Interviewer: How does a binder grip a helical surface where acidic and basic side chains crowd around a few hydrophobic ones? That is the problem posed by this MerR family transcriptional regulator from Sutterella parvirubra.

The target: MKPNDRTDAMRIRELADRTGHTPETIRYYEKVGLLNPAVRELGNNYRQYGAEHVARLAFIRRCRSLDMALDEIRTLLTALAEDGEGCCADPAHAAHAPHAPHQAAEAAHALVAKHLAEVDRRIEDLLALKGDLEAVAHRCGGDHEGHPCGILEELRSPK

The starting nanobody, numbered sequentially along the chain: EVQLVESGGGLVQPGGSLRLSCAASGRRFLIYDIGWFRQAPGKGRELVASIDRNSDIIYYPDSVEGRFTISRDNAKRMVYLQMNSLRAEDTAVYYCAAFGPVSDPFAAAYWGQGTQVTVSS

In silico complex, binder last:
Amino acid sequence: MKPNDRTDAMRIRELADRTGHTPETIRYYEKVGLLNPAVRELGNNYRQYGAEHVARLAFIRRCRSLDMALDEIRTLLTALAEDGEGCCADPAHAAHAPHAPHQAAEAAHALVAKHLAEVDRRIEDLLALKGDLEAVAHRCGGDHEGHPCGILEELRSPK
Amino acid sequence: EVQLVESGGGLVQPGGSLRLSCAASGRRFLIYDIGWFRQAPGKGRELVASIDRNSDIIYYPDSVEGRFTISRDNAKRMVYLQMNSLRAEDTAVYYCAAFGPVSDPFAAAYWGQGTQVTVSS
């Protein structure tokens, strides 16, 4: 379908339905600057959204699915805007400002690397917790034949 | 994992002020965005303030903007909600919540147990 079908101008409830967000989430992103503001319709006060808003929300969702924080997403969106690519890879716009397209790619690599390091740190924490639990579990050996439970003793003692 | 404990609720007269506190445990608190939600009887939960991990991205809905202020002290693992010019319609249970990176900002991963705020003469 050409750009003039009903997806070219829509109100917030249609945008929400199409993107799997709530109207509250869309307004949140708009207010914090992750989504470009809607344009108001002449003759009424309805917010109008277009295909660029659908694409931006899909981009944000994908970034969130990769565990990116909102400030990291804002950094990446800023880098994309400075490259002149905006929220879509329009070949005409890319040809217009080609000498800085890698700034967003460099920002993305840096953010993914940072996120991977954070994930690794979380894994280390969980492995340490697992080791602590294994040590506590081994205090008893499972059978209490008249002896105090080593797990309870460990949990009661200050460490 | 994050544990959240709210405090500071109570009874206040219209036009009054309250400051809610949210104490968080665990070093992983530092990577989460934090929000305050409220729920009046018979109504759904409503986000009334949020703040990202760096205090750079702060949100208020129109219903409380200019009256409520969220702030965050990462060294003390505390988040605060200053509520001024309180109205009867602000009466609700207020919850502190932590947003995981993969969740929608209104789909918090961890919730506190809530603190009651009652605005009544």

Designer: It has to match charges while covering the nonpolar patches. Initially, CDR2 lies against the target's V32, L70 and D71, CDR3 reaches target Y28 and R64, and framework D62 and E65 pair with target K31. All structures and binding changes here are computed, not measured. Every swap is made in the reference, the best binder so far.

Interviewer: Which binds more tightly, R28E/I57R or the reference?

Designer: The reference, by prediction; the mutant has no reliable placement. Binder R28 has no steady contact, but I57 rests on target V32, L70, D71 and R74. An arginine there may be repelled by R74.

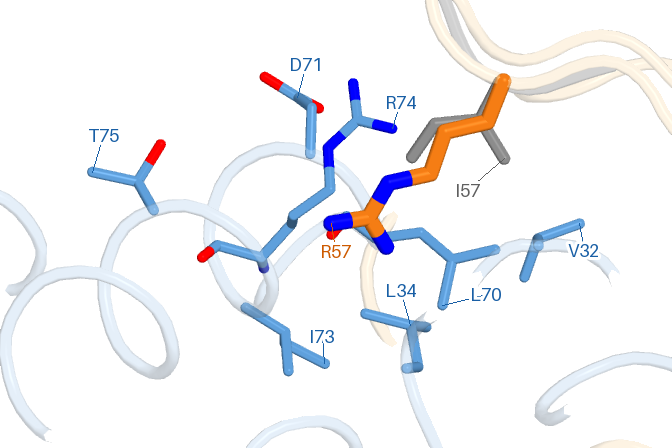
I57R overlaid on the reference pose near target V32, L70 and R74, with the old side chain gray, the new orange and target residues blue. Only one of the repeated predictions is pictured each time, with dashes for its possible hydrogen bonds; some don't hold up in repeat predictions, and the text doesn't count them.

Interviewer: Should S50A/D104T/P105E keep, gain or lose binding?

Designer: It is predicted to lose binding, and its pose is uncertain. In CDR3, D104 hydrogen-bonds to target T25 and P105 sits against target Y28 and Y29. Glutamate probably suits those rings poorly.

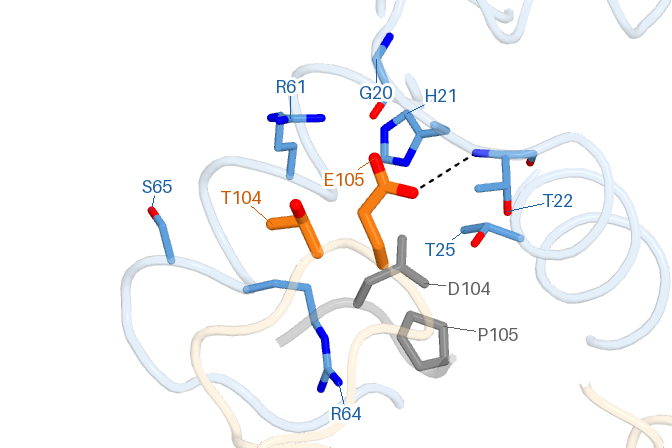
D104T and P105E near target T25, R61 and R64.

Interviewer: How does binding shift with P101R/D104N?

Designer: Upward in the model, so this becomes the reference. P101 touches target R64 and D67; the longer arginine hydrogen-bonds to the D67 backbone, contacts target A69 and forms a salt bridge with target E118. That may outweigh losing the bond from position 104 to target T25.

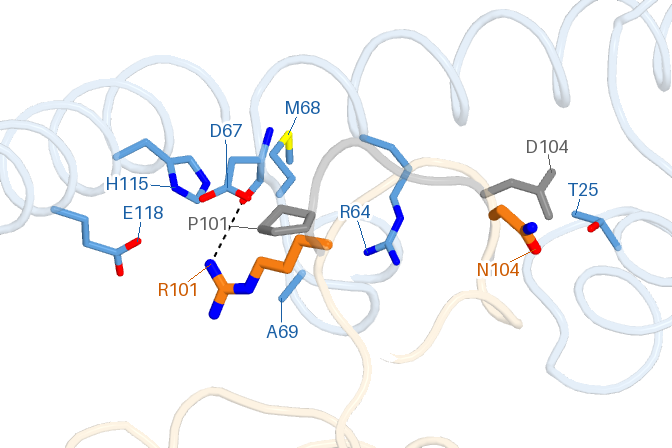
P101R and D104N with target T25, D67, A69 and E118.

Interviewer: With D33W/N54Y/F106D, is the complex more or less stable?

Designer: Predicted to be much less stable, with no dependable pose. The mutant replaces N54, which hydrogen-bonds to target D71, and trades F106's ring for an acid beside target E24, where repulsion seems likely.

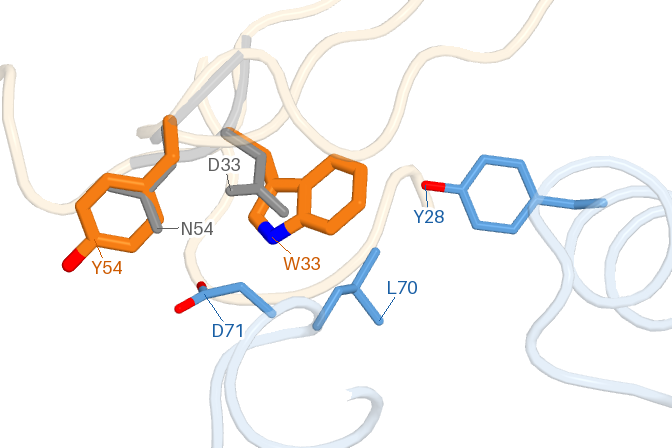
N54Y and D33W overlaid on the reference pose near target Y28, L70 and D71.

Interviewer: Is binding increased, decreased or unchanged by S50R/D52N/I58V?

Designer: Increased, as computed, and all three CDR2 swaps carry forward. S50 only grazes target Y28, whereas arginine lies against it and hydrogen-bonds to it. D52N removes an acid next to target D71, plausibly easing repulsion. Position 58 stays marginal, and binder R101 loses its bridge to target E118.

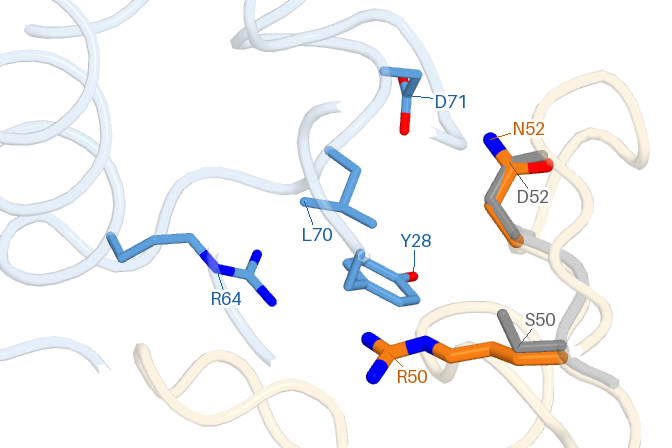
S50R and D52N with target Y28, R64 and D71.

Interviewer: Tighter or looser after N52L/R53V/F106M?

Designer: Far looser by prediction, with no clear placement. Valine cannot replace R53's salt bridges to target D71 and E72, and methionine lacks the ring that F106 sets against target Y28. Either could matter.

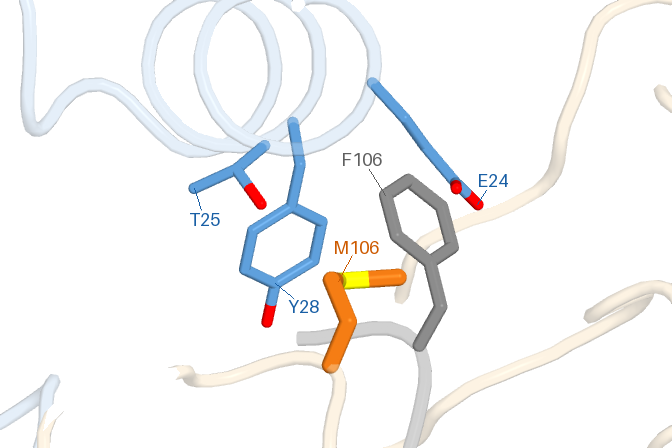
F106M with target E24, T25 and Y28.

Interviewer: Between N52W/I57T/S103I and the reference, which holds on better?

Designer: The mutant is predicted to, and becomes the reference. N52 hardly reaches target D71, but tryptophan spreads over target V32, L34, L70, D71 and R74 and hydrogen-bonds to Y28. T57 covers less than isoleucine but hydrogen-bonds to target R74. I103 trades a backbone bond to target Y29 for packing on R61 and R64. The added burial probably offsets several lost polar contacts.

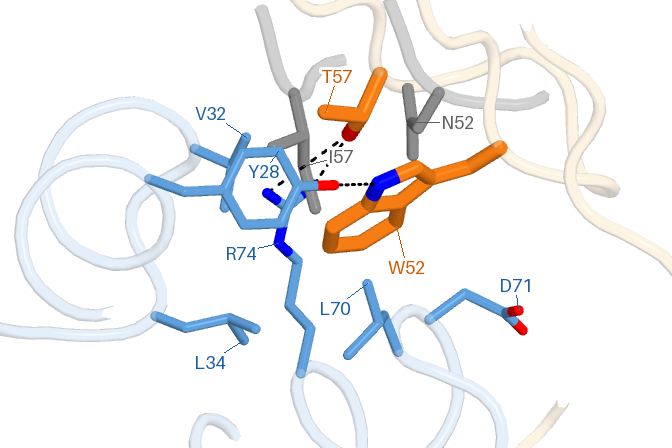
N52W and I57T with target Y28, V32, L34, L70 and R74.

Interviewer: Is I31S/R53Y/I103D expected to keep, gain or lose binding?

Designer: It is expected to lose a great deal. Y53 hydrogen-bonds to target D71 but forfeits both salt bridges. D103 scarcely meets target R64, despite its opposite charge, suggesting this spot rewards packing more. Binder position 31 has no steady contact either way.

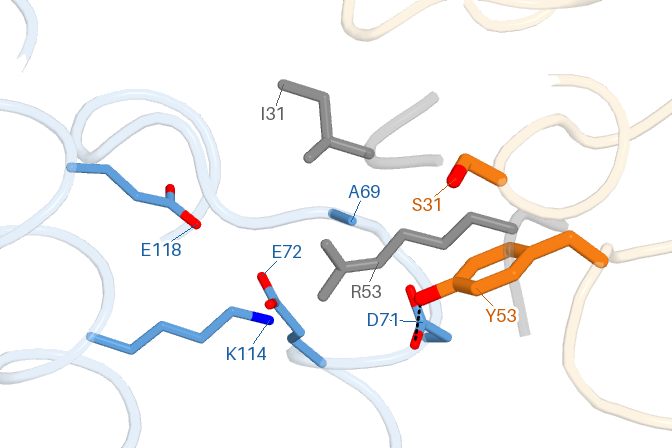
R53Y and I31S near target A69, D71 and E72.

Interviewer: Does R27V/R101K/P105I shift binding?

Designer: Sharply downward in the model, leaving the pose unresolved. Valine cannot keep CDR1 R27's salt bridge to target D125. Lysine may miss R101's bond to the target D67 backbone, and losing proline may reshape CDR3.

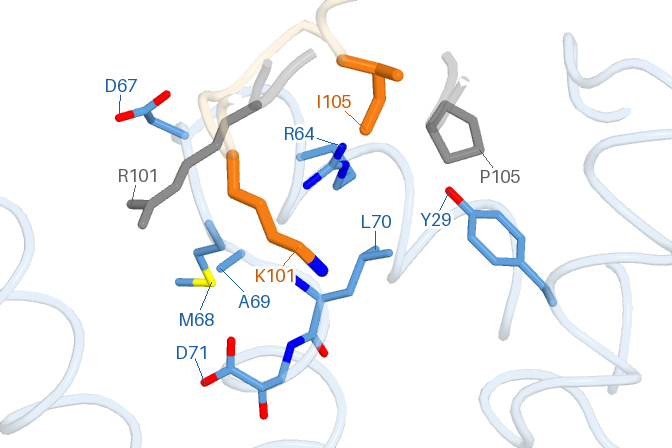
R101K and P105I overlaid on the reference pose near target Y29, R64 and D67.

Interviewer: Would R28T/V102Y/F106G make the complex more or less stable?

Designer: Much less stable, as computed, with no trustworthy placement. Glycine strips away F106's cover of target E24, T25 and Y28. Tyrosine might disturb V102's backbone bond to target R64, and binder R28's contact with target R122 is also at stake.

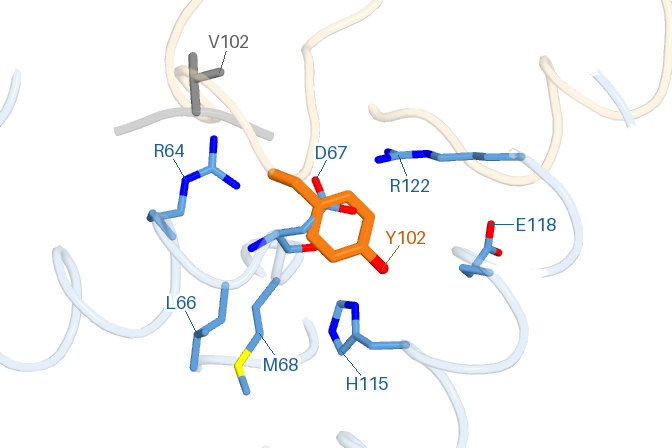
V102Y overlaid on the reference pose near target R64, D67 and H115.

Interviewer: How would you classify the effect of R50I/I103E/N104Y?

Designer: A large predicted decrease, without a settled pose. Isoleucine cannot make R50's hydrogen bond to target Y28, and glutamate replaces I103's nonpolar surface against target R61 and R64. N104 has little contact to lose.

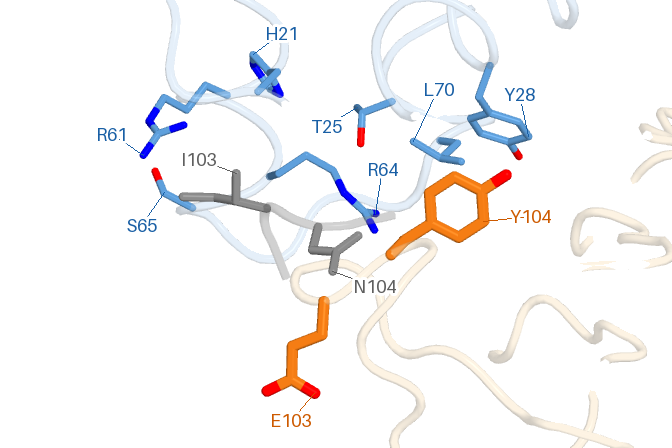
I103E and N104Y overlaid on the reference pose near target T25, R61 and R64.

Interviewer: Tighter or looser with N54Y/P105L/F106W?

Designer: Much looser, the model suggests, and it cannot place the binder with confidence. N54 rests on target D71, while P105 and F106 share target T25 and Y28. All three residues grow, so crowding is plausible.

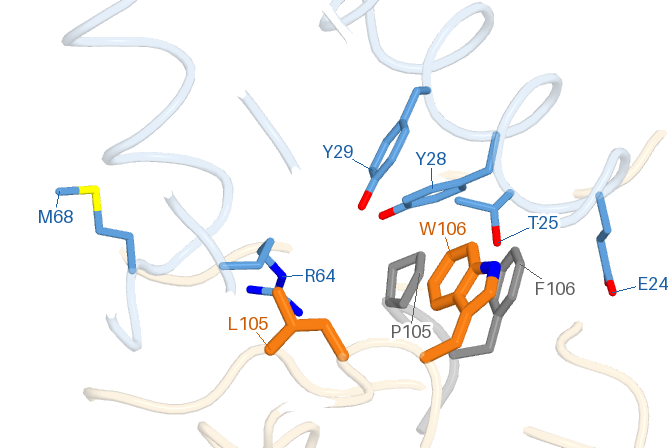
P105L and F106W overlaid on the reference pose near target T25, Y28 and Y29.

Interviewer: Compare R101Y/V102S/F106L with the reference: which binds more tightly?

Designer: Neither; they are predicted to be about equal, so the reference stays. Y101 gives up arginine's hydrogen bond but lies along target D67, M68 and A69. S102 keeps the backbone bond to target R64, and L106 still covers target E24 and Y28. Preserving those roles may be enough.

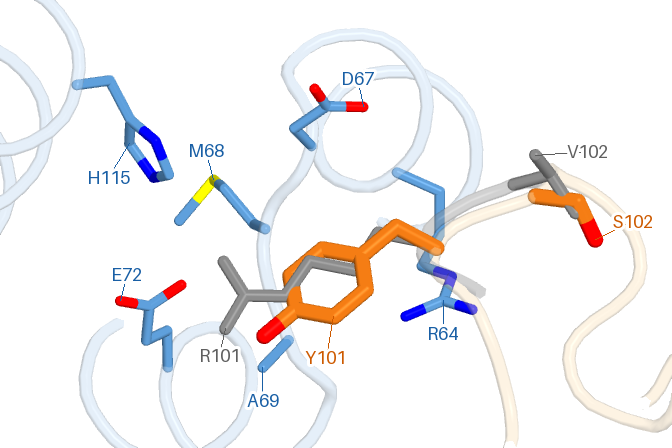
R101Y and V102S with target R64, D67, M68 and A69.

Interviewer: Is I31L/R53Y/G100S likely to keep, gain or lose binding?

Designer: A heavy loss is predicted, with no convincing pose. R53's charge again disappears from beside target D71 and E72. Serine could also distort the backbone where G100 bonds to target R64.

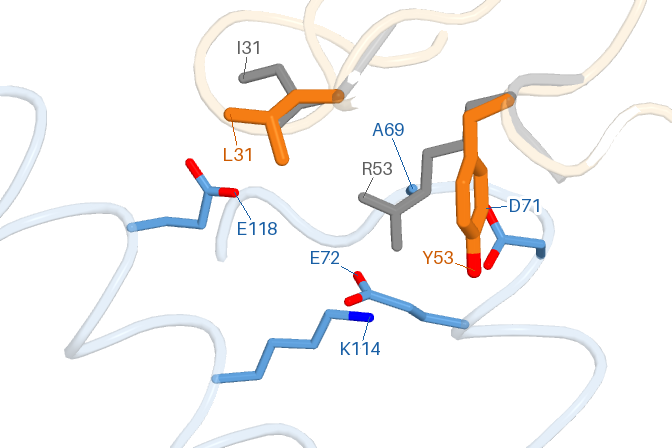
R53Y and I31L overlaid on the reference pose near target D71 and E72.

Interviewer: Which way, if any, does binding move with R28S/D33Y?

Designer: Far downward by prediction, and the placement is doubtful. Both CDR1 swaps remove like-charge pairings, binder R28 with target R122 and binder D33 with target D71, so charge does not explain it. Lost packing on R122 or tyrosine's bulk might.

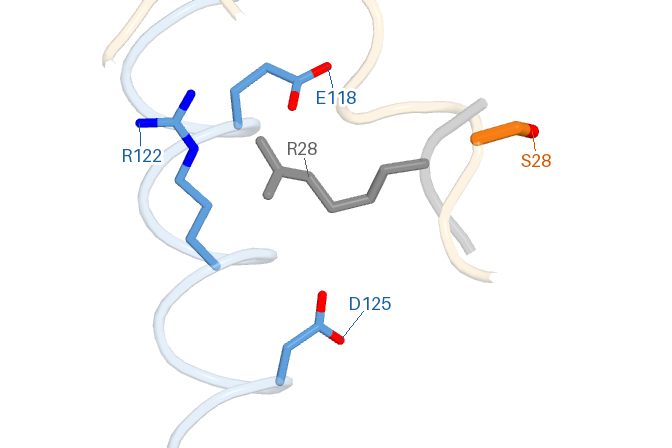
R28S overlaid on the reference pose near target E118, R122 and D125.

Interviewer: More or less stable with V102Y/F106K?

Designer: Modelled as far less stable, with no firm pose. Lysine could in principle pair with target E24, but probably covers target Y28 less well than F106. Tyrosine at 102 is again a suspect.

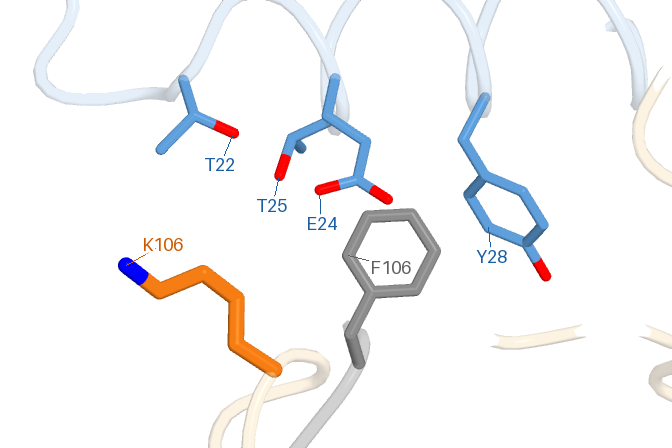
F106K overlaid on the reference pose near target E24, T25 and Y28.

Interviewer: Increased, decreased or unchanged binding for R50V/Y59F?

Designer: Greatly decreased in the prediction, which yields no secure placement. Phenylalanine keeps the ring that Y59 lays on target Y28, K31 and V32, so I suspect valine, which lacks R50's reach and hydrogen bond to Y28. Neither swap is isolated, though.

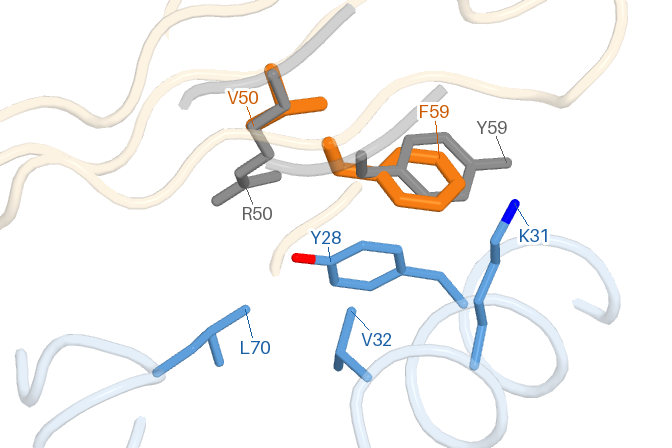
Y59F and R50V with target Y28, K31 and V32.

Interviewer: Tighter or looser after W52L/V102S/I103F?

Designer: Predicted to be far looser. Of tryptophan's broad patch, L52 touches only target D71, and the hydrogen bond to target Y28 is gone. F103 shifts from target R61 to S65 while keeping R64, and S102 retains its backbone bond. The uncovered patch seems the likeliest cause.

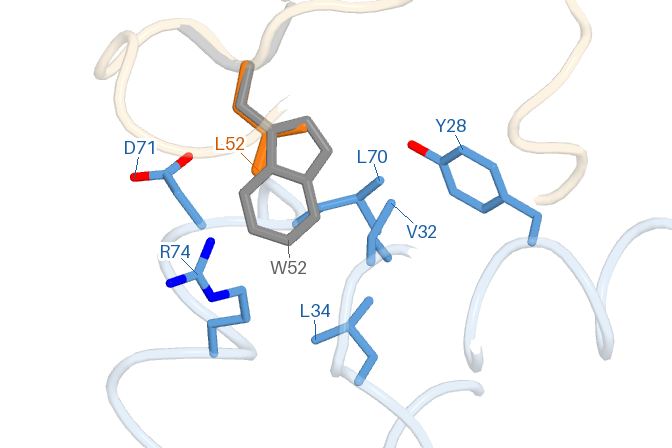
W52L with target Y28, V32, L34, L70, D71 and R74.

Interviewer: Which design comes out best overall?

Designer: The one carrying S50R/D52W/I57T/I58V/P101R/S103I/D104N. It is predicted to bind far better than the start, with moderate confidence in the interface.

Its sequence: EVQLVESGGGLVQPGGSLRLSCAASGRRFLIYDIGWFRQAPGKGRELVARIWRNSDTVYYPDSVEGRFTISRDNAKRMVYLQMNSLRAEDTAVYYCAAFGRVINPFAAAYWGQGTQVTVSS

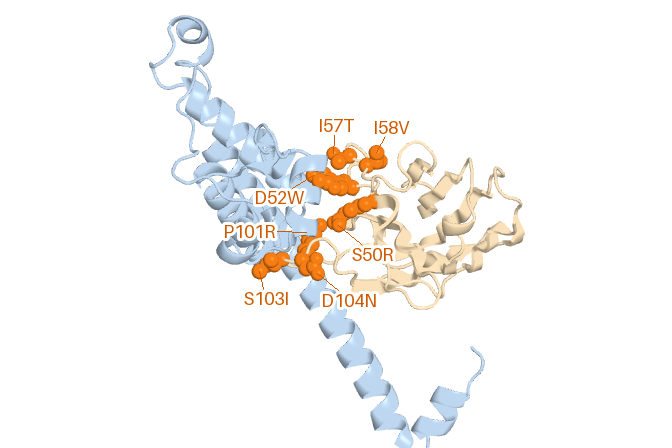
The final complex, with the target pale blue, the binder pale orange and side chains that differ from the start as orange spheres.

Interviewer: What does this target want from a binder?

Designer: The swaps come in groups, so single-position advice is inference. In CDR2, the predictions favor arginine at 50 against target Y28, tryptophan at 52 over target V32, L34 and L70, and a positive charge at 53 for target D71 and E72. Binder T57 and Y59 flank that patch, with framework acids meeting target K31.

In CDR3, they favor backbone bonds from 100 and 102 to target R64, arginine or tyrosine at 101 along target D67, isoleucine at 103, and proline at 105 followed by phenylalanine or leucine over target Y28. They disfavor acids at 103, 105 and 106, bulky rings at 33, 54 and 102, and giving up R50, W52 or R53.